The binder covers a largely helical surface of the target, where exposed hydrophobic side chains lie among polar and acidic ones. The target is the Bacteriophage T5 Orf172 DNA-binding domain-containing protein, or possibly one domain of it, and the binder is a nanobody. Nothing here is measured: structures and binding effects alike are computational predictions.

Target sequence: MNLYLYILVDPDKTSRCKVGITKNPDQRIKAYKTANPECYFSVVYIIPDRVHEKKVLSLLKEIFTVKSEYVHSSPKIVQNIIEGYLDDNEIDY

Starting nanobody: QVQLQESGGGLVQAGGSLRLSCAASGSEVAKSIITWYRQAPGKQREWVATMTKEGLISYASSVEGRFTLSRDNAKNTVYLQMNSLKPEDTAVYYCNLYEGGRAYWGQGTQVTVSS

The two are predicted to dock like this:
Amino acid sequence: MNLYLYILVDPDKTSRCKVGITKNPDQRIKAYKTANPECYFSVVYIIPDRVHEKKVLSLLKEIFTVKSEYVHSSPKIVQNIIEGYLDDNEIDY
Amino acid sequence: QVQLQESGGGLVQAGGSLRLSCAASGSEVAKSIITWYRQAPGKQREWVATMTKEGLISYASSVEGRFTLSRDNAKNTVYLQMNSLKPEDTAVYYCNLYEGGRAYWGQGTQVTVSS
């Protein structure tokens, strides 16, 4: 069973985004859309271990304000930083 | 050992400009995430701007359009050009370099904007 790291975006609030993890992205996005039908995953990555979510969140907390896994920065810069982390750890995406 | 030296701070009238520099040694700015923060007296440290390794830049909404972040890889130095300065921009400005799972900080440079 695969493990997925995602960026959740609310198109009305693009000054922040949520970074999360799930075993089932299709189910997870449906749960978010119950509260906000317009939200979506801007990216979804397969990761080998949940430690990478913890390390990615720790990295983002070193740079930005992070509250309840919401990163107070744009989805584009957060994506770029996560992809740099994945490259540094030799994780294909 | 990674070291960062900020410079370019000072006293300036409102509406004026300053350019802050962050010279790095022991690491390459081109391979690092570079962030400027600021901290006013009695306030929490505030994120100002970040440049990724690929050169993608993001600014806090309070400074966007007035501040410009740039990088000179040959001099291993990052610059923060601050235009249209306001008294609210008064703070100690810190350069931060993130590489290899570690963050490195400069000692900060004071910017004071008088009304």

Numbering runs sequentially along each chain, not by an antibody scheme. At the start, the nanobody's Ile33 (CDR1) and Thr50, Thr52, Leu56 and Ser58 (CDR2) together cover the target's Ile63, Ile77 and Ile81. Its framework residues Tyr37 and Trp47 also reach the target, as does Tyr98 in CDR3. Every substitution is made in the nanobody and compared with the parent sequence, the best design up to that point.

## Trial 1

What do p.Leu56Asp, p.Ile57Thr and p.Ser58Pro together do to the strength of the complex?

Result: They weaken it greatly in the prediction, leaving no reliable pose. The parent's Leu56 rests against target Lys76, Ile77 and Asn80, while Ser58 and, faintly, Ile57 touch target Ile77. Aspartate puts charge on a hydrophobic contact and proline constrains the backbone, but the effects cannot be separated.

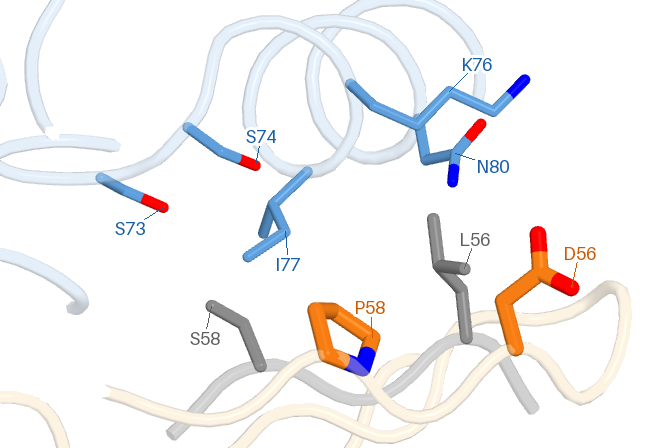
p.Leu56Asp and p.Ser58Pro near target Ser73, Ser74, Lys76, Ile77 and Asn80, with old side chains gray, new ones orange and target residues blue. Here and below, any dashes link polar atoms that lie close in one sampled model; the description keeps to bonds found in a majority of the models.

## Trial 2

Does the p.Tyr98Ile variant lose or gain affinity relative to the parent sequence?

Result: It gains predicted affinity and becomes the parent sequence. Tyrosine at this CDR3 position lies against target Leu59 and Glu62; isoleucine meets Leu59 and Ile63. A compact, branched side chain probably fits these aliphatic neighbours better than an aromatic ring does.

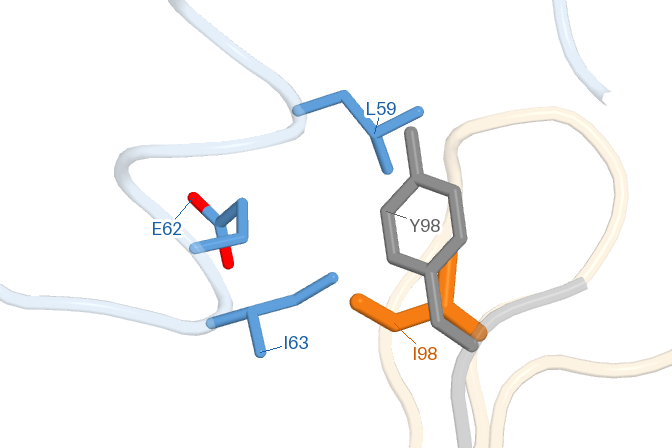
p.Tyr98Ile with target Leu59, Glu62 and Ile63.

## Trial 3

Would p.Ile33Thr, p.Thr50Ser and p.Leu56Glu make the nanobody worse at binding or better?

Result: Much worse, the model suggests, with no dependable placement on the target. The parent's Ile33 covers target Ile63 and Ile81, Thr50 meets Ile63, and Leu56 meets Ile77. Each replacement is more polar, so together they plausibly erode the hydrophobic centre of the interface.

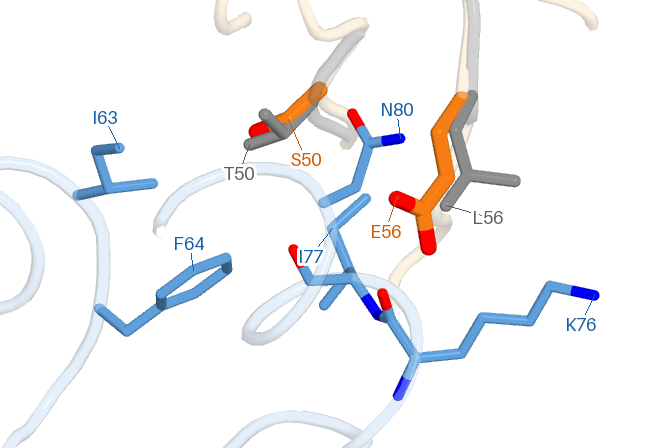
p.Leu56Glu and p.Thr50Ser, overlaid on the parent pose, with target Ile63, Phe64, Lys76, Ile77 and Asn80.

## Trial 4

Suppose we swap in p.Ala103Leu. Is that an upgrade for binding?

Result: No, a large predicted downgrade. Ala103 in CDR3 only grazes target Glu62, whereas leucine presses against it. A bulky hydrocarbon may crowd the carboxylate or screen it from water without offering a hydrogen bond. Added contact is not automatically useful.

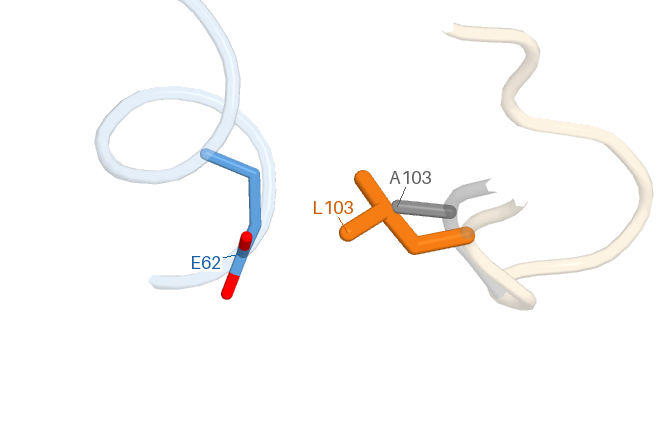
p.Ala103Leu beside target Glu62.

## Trial 5

If the nanobody carries p.Leu56Phe, does its binding get stronger?

Result: No, predicted binding stays about the same, and the parent keeps leucine. Phenylalanine reaches the same target residues, Lys76, Ile77 and Asn80. This CDR2 site appears to have room for a larger hydrophobic group without rewarding it.

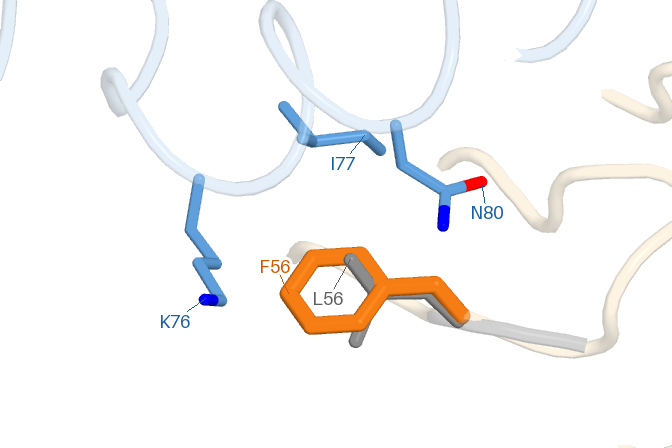
p.Leu56Phe with target Lys76, Ile77 and Asn80.

## Trial 6

Does the p.Ser58Tyr variant bind less well than the parent sequence?

Result: Yes, far less well by prediction, and its pose is uncertain. The small Ser58 sits against target Ile77. A broad, rigid ring may be hard to accommodate there, although we have no trustworthy structure in which to check.

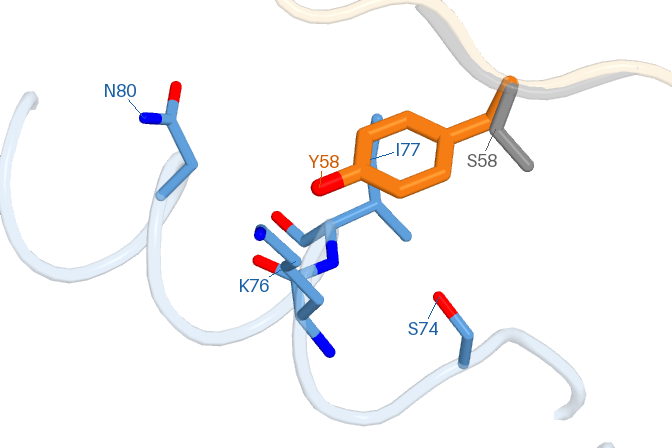
p.Ser58Tyr, overlaid on the parent pose, with target Ser74, Lys76, Ile77 and Asn80.

## Trial 7

What do p.Glu28Ile, p.Glu54Gly and p.Ala103Ser do to the strength of the complex?

Result: They weaken the modelled complex. Position 28 in CDR1 has no lasting target contact either way, and position 103 still only brushes target Glu62. Glycine at CDR2 position 54 removes a like charge near target Asp87, but gives up packing on Asn80 and scarcely reaches Asp88.

The centre also shifts. The nanobody's Ile33 trades target Ile63 and Ile81 for Leu59, Thr52 loses Ile77, Trp47 gains Ile77, and Thr50 gains Ile81. This rearrangement may outweigh any relief of repulsion.

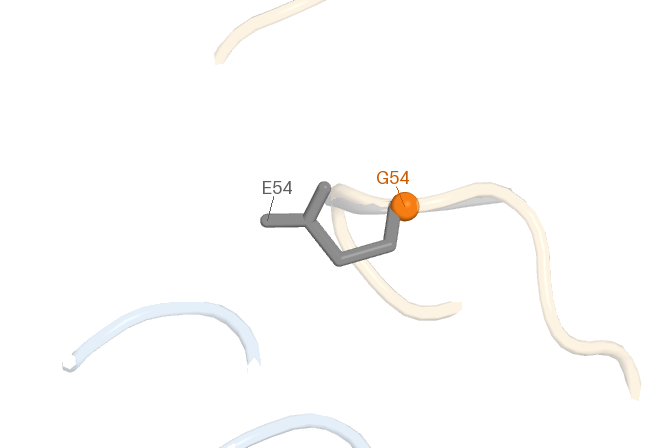
p.Glu54Gly, with the old binder overlaid on the new pose and no target residue close enough to draw.

## Trial 8

With p.Thr50Ser, p.Leu56Met and p.Ile57Val, is affinity lost or gained?

Result: The prediction is a large loss, with no convincing pose. All three CDR2 changes look conservative, yet serine removes a methyl group near target Ile63, methionine adds flexibility over Ile77, and valine shortens a marginal contact with Ile77. Small losses may add up, though none is isolated.

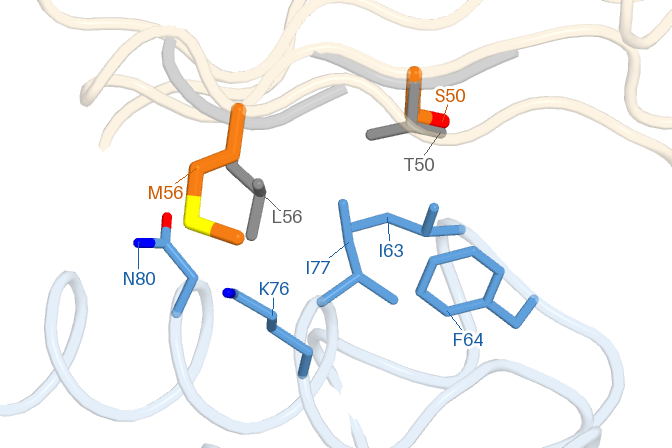
p.Leu56Met and p.Thr50Ser, overlaid on the parent pose, with target Ile63, Phe64, Lys76, Ile77 and Asn80.

## Trial 9

Would p.Ile98Met make the nanobody a worse binder or a better one?

Result: Much worse, as computed. Methionine keeps isoleucine's contacts with target Leu59 and Ile63 and adds Glu62, so the contacts do not explain the drop. Isoleucine's branched, less flexible shape may matter more than hydrophobicity alone.

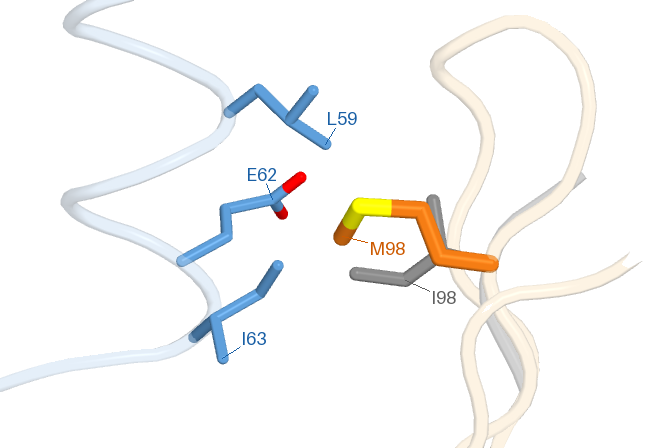
p.Ile98Met with target Leu59, Glu62 and Ile63.

## Trial 10

Suppose we introduce p.Ser58Glu. Does that upgrade binding?

Result: Yes, a predicted upgrade, and it joins Ile98 in the parent sequence. Serine only packs against target Ile77. Glutamate keeps that contact and reaches a target loop, hydrogen bonding to Ser73 and Ser74, including the Ser74 backbone. Its slender chain seems to carry an acceptor past the hydrophobic patch to waiting donors.

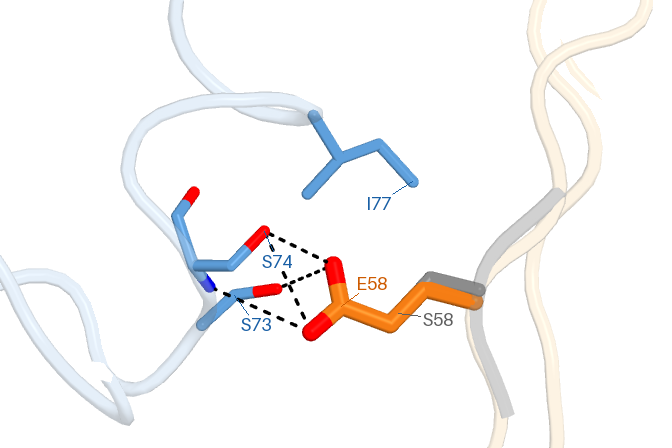
p.Ser58Glu with target Ser73, Ser74 and Ile77.

## Trial 11

If the nanobody carries p.Leu56Ser, p.Glu58Thr and p.Ala103Leu, does binding strengthen?

Result: No, it is expected to weaken sharply, and the model finds no secure pose. Serine offers little to replace Leu56 against target Lys76, Ile77 and Asn80, and threonine is probably too short to reach target Ser73 and Ser74. Leu103, beside target Glu62, is already unfavorable alone.

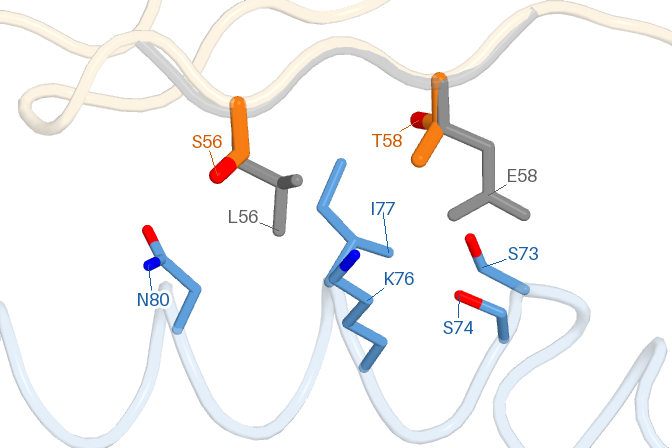
p.Glu58Thr and p.Leu56Ser, overlaid on the parent pose, with target Ser73, Ser74, Lys76, Ile77 and Asn80.

## Trial 12

Does a variant with p.Glu99Arg, p.Gly100Leu and p.Ala103Ser bind less well than the parent sequence?

Result: No, it is predicted to bind better, and all three CDR3 substitutions carry forward. Leu100 packs against target Asp88, where glycine has no steady contact, and Ser103 turns alanine's faint touch on target Glu62 into a hydrogen bond. Position 99 has no stable partner before or after, though arginine might suit the nearby acidic surface. The credit belongs to the set.

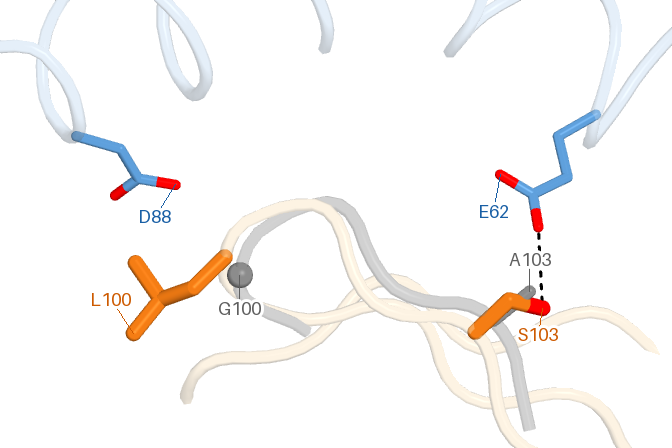
p.Ala103Ser and p.Gly100Leu with target Glu62 and Asp88.

## Trial 13

What does p.Glu58Lys do to the strength of the complex?

Result: It weakens the predicted complex. Lysine still lies against target Ile77, but the hydrogen bonds to Ser73 and Ser74 disappear, and the nanobody's Ile33 picking up target Leu59 does not compensate. Lysine has length but cannot accept hydrogen bonds, which suggests that glutamate's carboxylate is what counts.

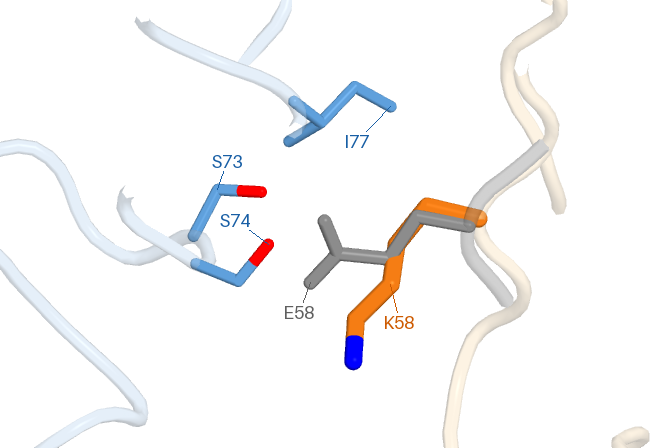
p.Glu58Lys with target Ser73, Ser74 and Ile77.

## Trial 14

Can you tell whether p.Leu56Ile loses or gains affinity?

Result: Neither gain nor loss is predicted, so leucine stays. Isoleucine covers target Lys76, Ile77 and Asn80, just as leucine and phenylalanine do. Hydrophobic cover seems to matter more here than exact shape.

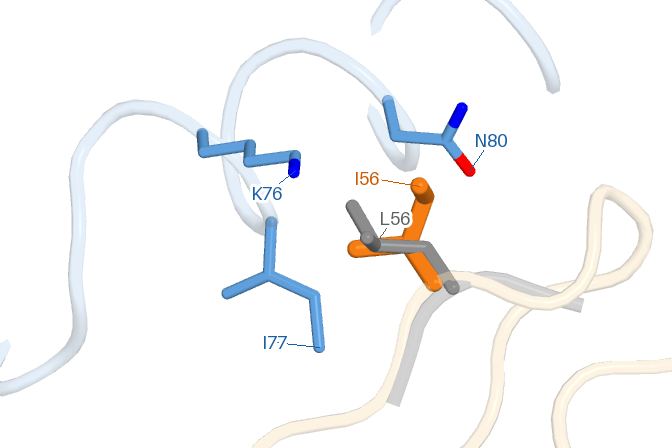
p.Leu56Ile with target Lys76, Ile77 and Asn80.

## Trial 15

Would p.Ile33Tyr, p.Glu58Ile and p.Ser103Arg make binding worse or better?

Result: Far worse in the model, which cannot place the nanobody with confidence. Tyrosine may crowd target Ile63 and Ile81, and isoleucine cannot hydrogen bond to target Ser73 and Ser74 as glutamate does. Arginine could in principle pair with target Glu62, but this combination cannot tell us whether it would.

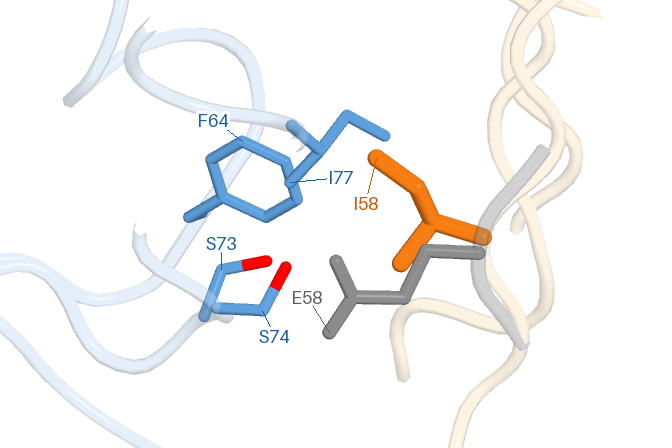
p.Glu58Ile, overlaid on the parent pose, with target Phe64, Ser73, Ser74 and Ile77.

## Trial 16

Suppose we swap in p.Thr52Arg. Is that an upgrade?

Result: No, a steep computed downgrade, without a reliable pose. Thr52 nestles among target Ile77, Asn80 and Ile81 and hydrogen bonds to Asn80. Threonine supplies both a methyl and a hydroxyl in little space; long, charged arginine probably cannot fit.

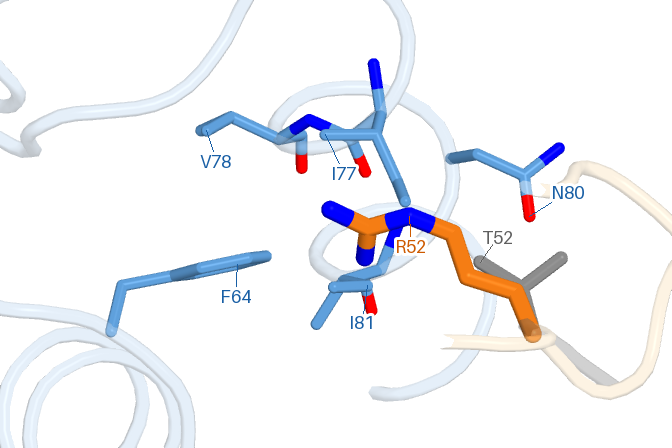
p.Thr52Arg, overlaid on the parent pose, with target Phe64, Ile77, Val78, Asn80 and Ile81.

## Trial 17

With p.Ile57Leu, p.Glu58Arg and p.Leu100Ile, does binding get stronger?

Result: No, predicted binding weakens greatly, and no clear pose emerges. The parent's Ile57 only skims target Ile77, and Leu100 leans on target Asp88. Arginine, like lysine, removes the acceptor facing target Ser73 and Ser74. That is a likely contributor, but the changes in branching at 57 and 100 may matter too.

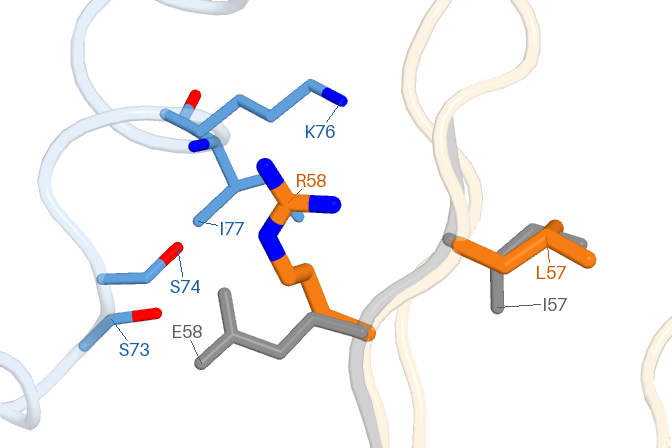
p.Glu58Arg and p.Ile57Leu, overlaid on the parent pose, with target Ser73, Ser74, Lys76 and Ile77.

## Trial 18

Does a variant with p.Ile57Glu, p.Ile98Asp and p.Ser103Thr bind less well than the parent sequence?

Result: Yes, much less well according to the model, with its placement in doubt. The parent's Ile98 now touches target Leu59, Glu62 and Ile63, so aspartate would put negative charge beside hydrophobic residues and another acid. Glu57 adds charge near target Ile77, and Thr103 adds bulk at the hydrogen bond to Glu62. Their separate costs are unknown.

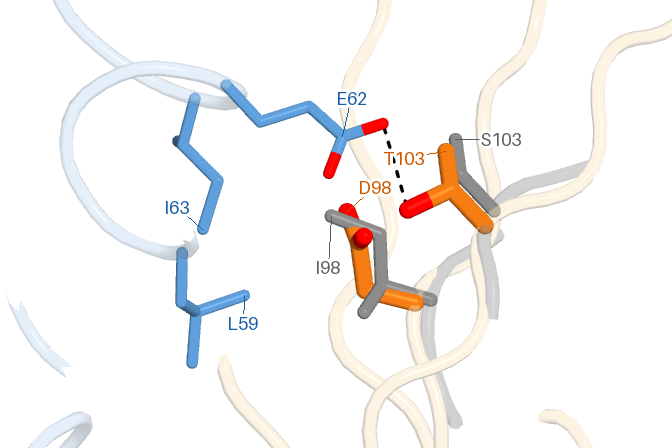
p.Ile98Asp and p.Ser103Thr with target Leu59, Glu62 and Ile63.

## Trial 19

What does p.Ser103Pro do to the strength of the complex?

Result: Nothing notable is predicted, and serine stays. Proline replaces the hydrogen bond to target Glu62 with packing, while the nanobody's Ile33 gains target Leu59. The bond therefore looks dispensable. With alanine, serine and proline tolerated and leucine not, small size may be the main requirement.

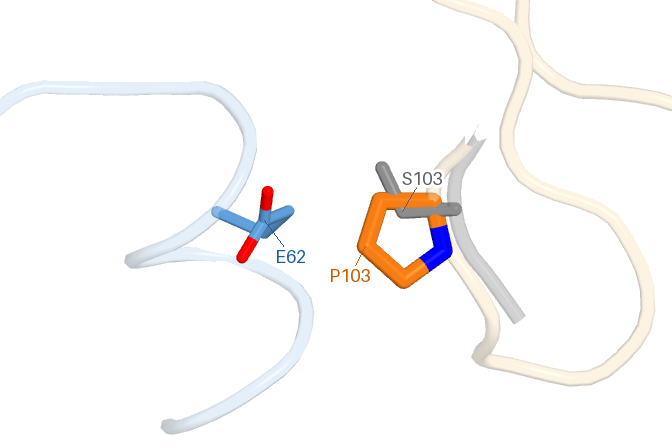
p.Ser103Pro beside target Glu62.

## What the target asks of a binder

The best design comes from trial 12 and carries p.Ser58Glu, p.Tyr98Ile, p.Glu99Arg, p.Gly100Leu and p.Ala103Ser. It is predicted to bind far better than the starting nanobody, with a confidently modelled interface.

Final sequence: QVQLQESGGGLVQAGGSLRLSCAASGSEVAKSIITWYRQAPGKQREWVATMTKEGLIEYASSVEGRFTLSRDNAKNTVYLQMNSLKPEDTAVYYCNLIRLGRSYWGQGTQVTVSS

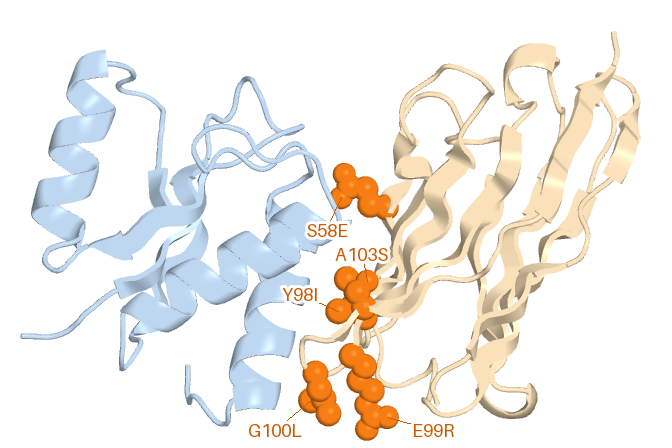
The whole final complex, with the target pale blue, the binder pale orange and side chains that differ from the start as orange spheres.

The predictions favor close hydrophobic cover of target Leu59, Ile63, Ile77 and Ile81. The nanobody provides it through Ile33, Thr50, a compact Thr52 that also hydrogen bonds to target Asn80, and a branched Ile98. Position 56 accepts leucine, isoleucine or phenylalanine about equally.

Around this centre, the predictions favor glutamate at 58 for target Ser73 and Ser74, and a small residue at 103 beside target Glu62. Arg99 and Leu100 are supported only as a set with Ser103. Other nanobody contacts persist without being tested: Tyr37 hydrogen bonds to the backbone of target Glu62 and Ile63, Trp47 rests on target Phe64, and Lys53 forms a salt bridge with target Asp88.

The predictions disfavor arginine at 52, tyrosine or lysine at 58, methionine at 98 and leucine at 103. Polar replacements at 33, 56 and 98 also look risky, although that evidence comes only from combined substitutions.